# Antibody Fv variants against a RelE/ParE family toxin

Target, a type II toxin-antitoxin system RelE/ParE family toxin: MKLKVLPRAVRDLAGIHAYIGADNEAAADAVAARIKKSLVLITLRPEIGRPTPQSRIREHSVPGLPYVLPYRVRGETVEVLRVFHTSRERPSKWIG

Starting Fv: VH: QITLKESGPTLVKPTQTLTLTCTFSGFEDYNFFDRFSWIRQPPGKALEWLASIYTDDRKYYNPSLKSRLTVTKDTSKNQVVLTMTNMDPVDTATYYCARIDLIEGTYWGQGTLVTVSS VL: DIQMTQSPSSLSTSVGDRVTITCRASQDIGDSVAWYQQKPGKAPKLLIYDATRLASGVASRFSGSGSGTDFTFTISSLQPEDVATYFCQQDALGRWTFGQGTKLEIK

The site comprised an N-terminal strand (Leu3 to Val5) and helical surfaces bearing hydrophobic residues (Leu13, Leu39, Val40) and charges (Glu25, Asp29, Lys36, Lys37). Binder residues are marked HC (heavy chain) or LC (light chain) and numbered sequentially along each chain; unmarked residues are the target's. All structures and effects on binding were computed, not measured.

## The central helix and its flanks

The first design combined HC Leu102 to Ile with LC Gly30 to Leu. HC Leu102 had touched Lys36, Leu39 and Val40, while the glycine had no stable contact. Predicted affinity rose sharply, and this design became the parent, the basis for subsequent mutations. HC Ile102 exchanged Leu39 for Leu3, and LC Leu30 reached Ala33 and Arg34. Better hydrophobic packing probably helped, though neither mutation could be credited alone.

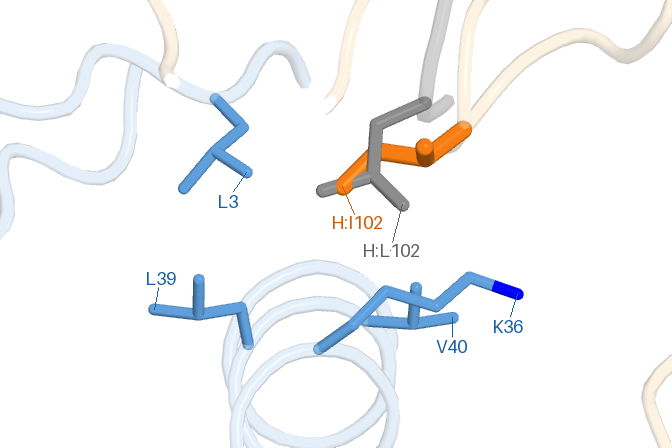
HC Leu102 to Ile (old side chain gray, new orange), with target Leu3, Lys36, Leu39 and Val40 in blue. Only one of the repeated predictions is pictured each time, with dashes for its possible hydrogen bonds; a bond that most other predictions lack is treated as absent in the text.

HC Phe33 to Gln was paired with LC Arg95 to Lys. The ring had lain against Leu13, Ala32, Lys36 and Leu39, and the arginine had formed salt bridges with Glu25 and Asp29. The design was predicted to bind far worse. It could not be placed reliably on the target, plausibly because a polar amide replaced a well-packed ring.

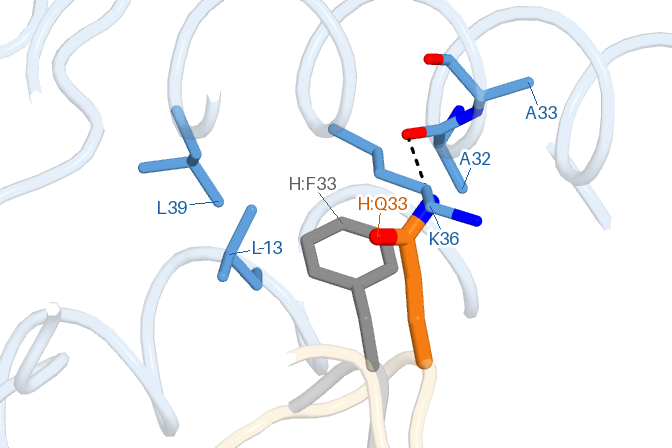
HC Phe33 to Gln, with Leu13, Ala32, Lys36 and Leu39.

HC Ile102 to Trp and LC Leu30 to Glu altered the residues touching Leu3, Lys36 and Val40, and Ala33 and Arg34, respectively. Predicted affinity fell steeply. No dependable binding mode emerged; tryptophan may have been too bulky, or glutamate too polar.

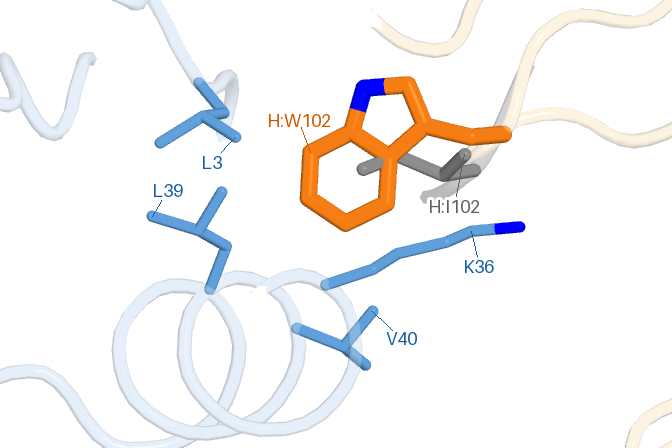
HC Ile102 to Trp, with Leu3, Lys36, Leu39 and Val40.

HC Phe32 to Pro accompanied HC Ile103 to Gln. The phenylalanine had contacted Leu13, Ala14 and His17, and the isoleucine Leu3, Val40 and Thr43. This was a much poorer predicted binder. Proline met Val5, while glutamine hydrogen-bonded to the backbone of Met1 and Leu3 but left Val40 and Thr43. HC Ile102 also lost Leu3. The new bonds apparently did not repay the lost packing.

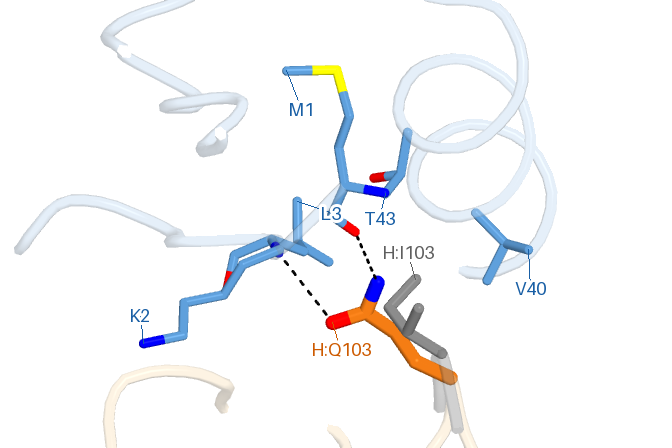
HC Ile103 to Gln, with Met1, Leu3, Val40 and Thr43.

## The acidic patch and light-chain contacts

HC Tyr60 to Lys was combined with LC Ala92 to Tyr. HC Tyr60 had hydrogen-bonded to Asp29; the alanine had no consistent partner. The design was predicted to bind better and became the parent. HC Lys60 took over the salt bridges to Glu25 and Asp29 from LC Arg95. LC Tyr92 packed against Ala33, LC Asp31 against Lys37 and LC Leu93 against Ala30. Both charge pairing and wider packing may have contributed.

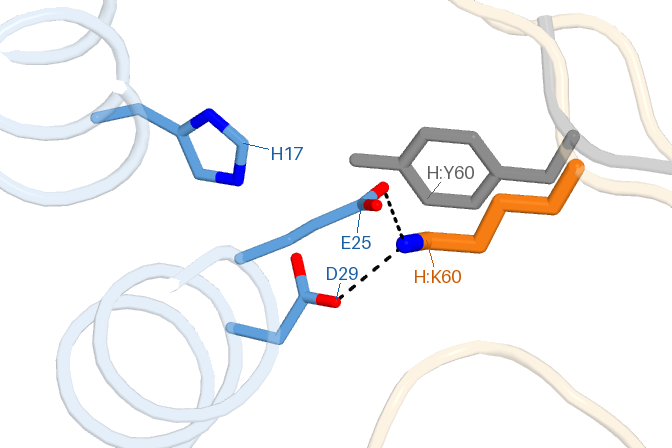
HC Tyr60 to Lys, with His17, Glu25 and Asp29.

LC Leu30 to Met changed the side chain resting on Ala33 and Arg34. Predicted affinity was essentially unchanged, and the parent was kept. Methionine retained both contacts and added Lys37, but LC Asp31 stopped packing there, suggesting an even trade.

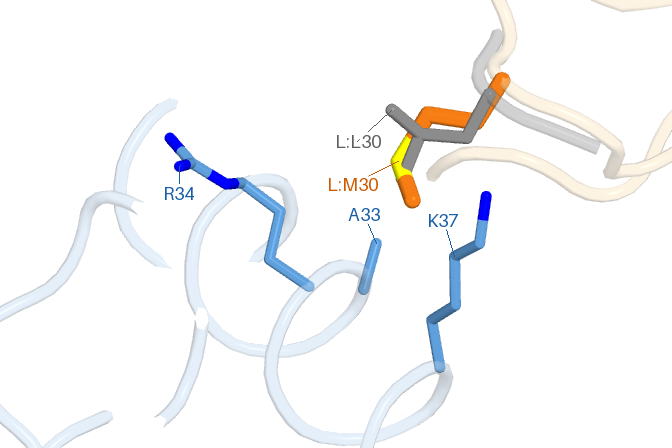
LC Leu30 to Met, with Ala33, Arg34 and Lys37.

HC Tyr30 to Phe came with LC Leu93 to Asp. The tyrosine had touched Lys4 and shared a backbone hydrogen bond with Val5; the leucine had covered Asp29 and Ala30. The design was expected to bind about as well as the parent, which was retained. HC Phe30 disengaged, LC Asp93 sat near the like-charged Asp29, and salt bridges to Glu25 and Lys36 disappeared. New contacts, including a bridge from HC Glu28 to Lys2, may have compensated.

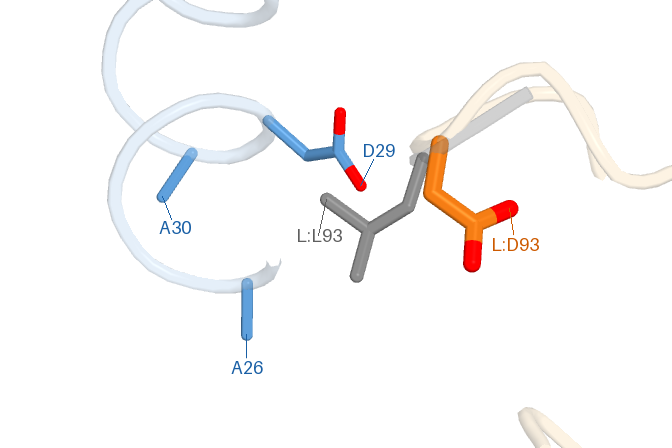
LC Leu93 to Asp, with Ala26, Asp29 and Ala30.

## The strand edge and adjoining helices

HC Ile103 to Met altered the contact with Leu3, Val40 and Thr43. Predicted affinity held level, and the mutation was not carried forward. Methionine kept these partners and reached Leu44, while HC Tyr30 lost Lys4 and HC Ile102 lost Val40. A flexible hydrophobic chain seemed an adequate substitute.

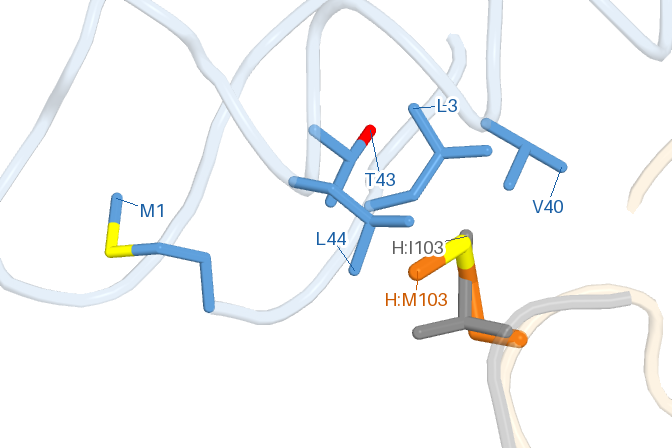
HC Ile103 to Met, with Leu3, Val40, Thr43 and Leu44.

HC Asn31 to Asp and HC Lys60 to Tyr replaced, respectively, a neighbor of Leu3 and the partner of Glu25 and Asp29. The result was expected to be a weaker binder. Aspartate contacted Val5 and its backbone, and tyrosine hydrogen-bonded to Asp29. Losing a positive charge beside two acids was a likely cost.

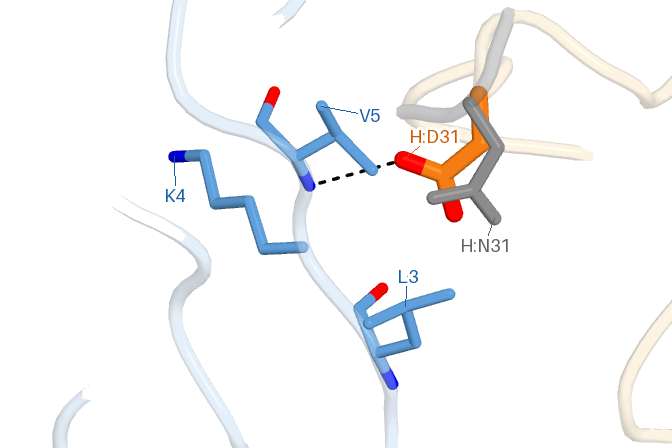
HC Asn31 to Asp, with Leu3, Lys4 and Val5.

LC Leu30 to Tyr put a ring at the position touching Ala33 and Arg34. Predicted affinity fell. The tyrosine found no lasting contact, LC Tyr92 left Ala33, and LC Asp50 lost its salt bridge to Lys36, although LC Asp31 gained one to Lys37. This surface appeared to suit leucine or methionine better than a rigid ring.

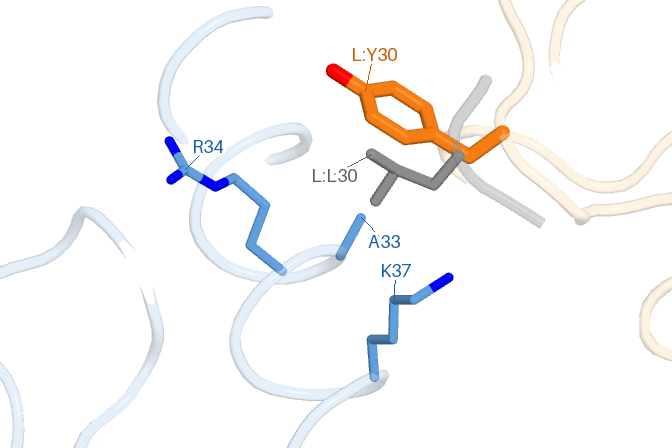
LC Leu30 to Tyr, with Ala33, Arg34 and Lys37.

HC Lys60 to Phe changed only the residue bridging Glu25 and Asp29. The design was predicted to bind worse. Phenylalanine engaged neither acid, and the bridge from LC Asp50 to Lys36 was lost. Together with the tyrosine variant, this suggested a preference for a cation here.

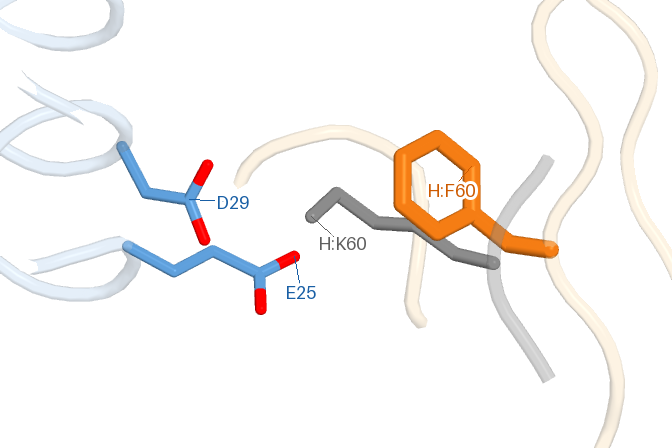
HC Lys60 to Phe, with Glu25 and Asp29.

HC Phe32 to Pro, now made alone, replaced the ring against Leu13, Ala14 and His17. This was a better predicted binder and became the parent. Proline and HC Asn31 both settled against Val5; a salt bridge to Lys37 formed, while those to Glu25 and Lys36 were lost. Proline may have shaped the loop to fit the strand. Its earlier pairing therefore probably suffered from HC Gln103, although the parent then differed.

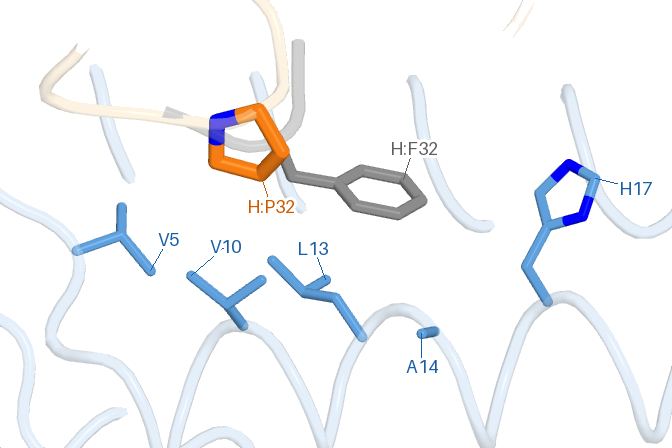
HC Phe32 to Pro, with Val5, Leu13, Ala14 and His17.

## The Leu3 and Val40 patch and its surroundings

HC Ile103 to Gly was paired with LC Arg95 to Tyr. The isoleucine had covered Leu3, Val40 and Thr43, whereas the arginine no longer had a regular partner. Predicted affinity dropped. Glycine only grazed Val40, tyrosine only brushed Asp29, and HC Arg35 approached the like-charged Lys36. Uncovering the hydrophobic patch was a plausible cause.

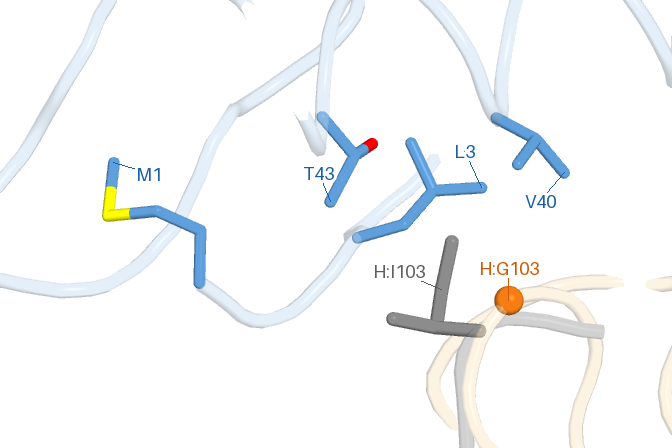
HC Ile103 to Gly, with Leu3, Val40 and Thr43.

HC Pro32 to Ala and HC Ile103 to Thr changed the Val5 contact and the side chain on Leu3, Val40 and Thr43. The design was expected to be a much weaker binder. Alanine scarcely reached Leu13, and threonine lost Val40. A looser loop and a smaller, more polar side chain may both have mattered.

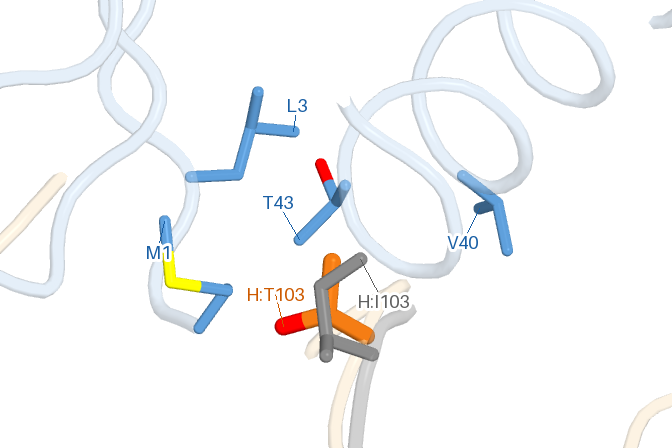
HC Ile103 to Thr, with Leu3, Val40 and Thr43.

LC Asp31 to Gly removed a side chain salt-bridged to Lys37. Predicted binding stayed about the same, so the parent remained. Glycine made no persistent contact, but HC Lys60 regained Glu25 and HC Pro32 reached Leu13. The Lys37 bridge seemed dispensable.

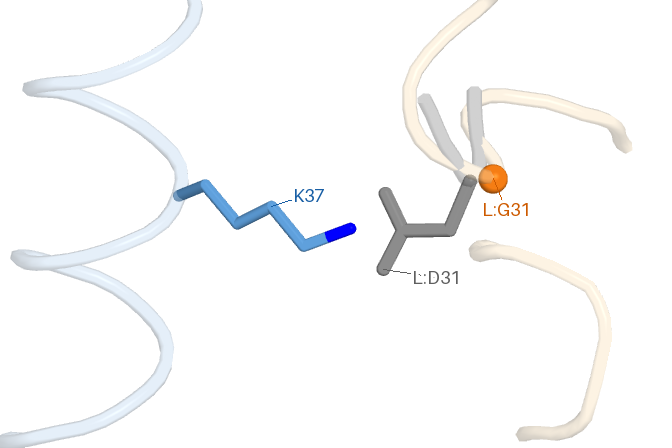
LC Asp31 to Gly, with Lys37.

HC Asn31 to Glu was combined with HC Ile102 to Leu. The asparagine had touched Leu3 and Val5, and the isoleucine Lys36 and Val40. This was a poorer predicted binder. Leucine kept the same partners, while glutamate bridged to Lys4 and bonded to the Val5 backbone. HC Tyr30 lost its hold on both, and HC Arg35 neared Lys36, which may have outweighed the new bridge.

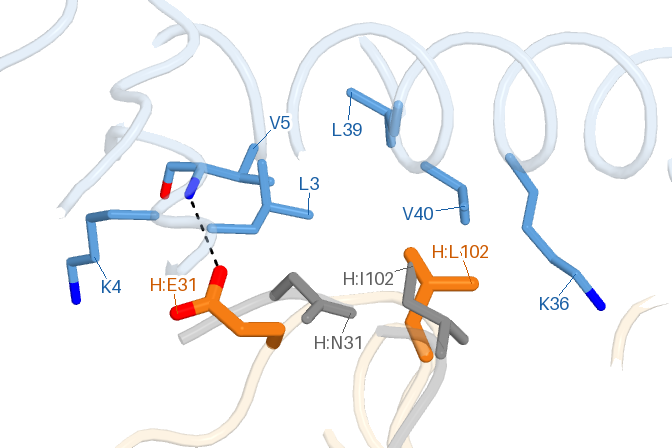
HC Ile102 to Leu and HC Asn31 to Glu, with Lys4, Val5, Lys36 and Val40.

HC Ile103 to Phe, on Leu3, Val40 and Thr43, accompanied LC Trp96 to Leu, at a position without stable target contact. Predicted affinity fell sharply. Phenylalanine kept the same partners, leucine stayed off the target, and LC Arg53 left Leu44. These contacts did not explain so large a drop; crowding by the ring or loss of internal support from tryptophan were possibilities.

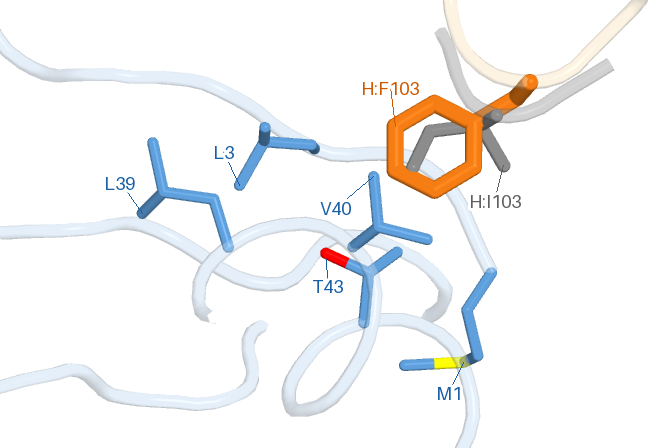
HC Ile103 to Phe, with Leu3, Leu39, Val40 and Thr43.

## The whole interface

The best design carried HC Phe32 to Pro, HC Tyr60 to Lys, HC Leu102 to Ile, LC Gly30 to Leu and LC Ala92 to Tyr. It had a confidently modelled interface and was predicted to bind far better than the starting Fv.

Its sequence: VH: QITLKESGPTLVKPTQTLTLTCTFSGFEDYNPFDRFSWIRQPPGKALEWLASIYTDDRKKYNPSLKSRLTVTKDTSKNQVVLTMTNMDPVDTATYYCARIDIIEGTYWGQGTLVTVSS VL: DIQMTQSPSSLSTSVGDRVTITCRASQDILDSVAWYQQKPGKAPKLLIYDATRLASGVASRFSGSGSGTDFTFTISSLQPEDVATYFCQQDYLGRWTFGQGTKLEIK

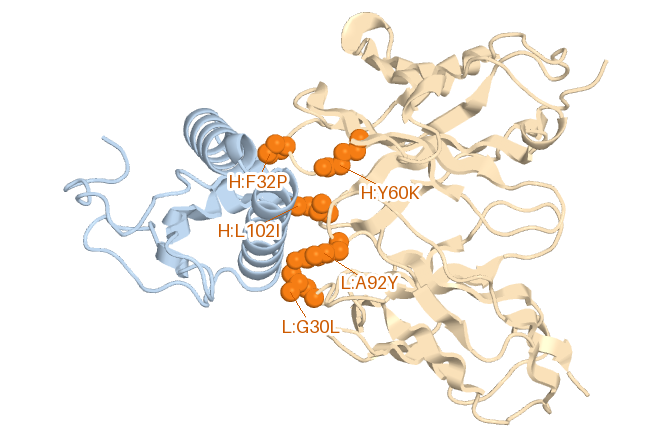
The final complex, with the target pale blue, the binder pale orange and side chains differing from the start as orange spheres.

The predictions favored a hydrophobic center: HC Phe33 against Leu13 and Leu39, HC Ile102 against Lys36 and Val40, and Ile or Met at HC 103 over Leu3, Val40 and Thr43. Around it they favored HC Pro32 beside Val5, a positive charge at HC 60 facing Asp29, and Leu or Met at LC 30 with LC Tyr92 near Ala33 and Arg34. Support for HC Phe33, HC Ile102 and LC Tyr92 came only from paired mutations.

The clearest choices to avoid were aromatic rings at HC 60 and LC 30. Paired mutations also argued against Gln at HC 33, Trp at HC 102, acids at HC 31 or LC 30, and tiny, polar or aromatic residues at HC 103. Overall, the predictions favored well-fitted nonpolar side chains and a cation at the acidic patch over additional salt bridges at the rim.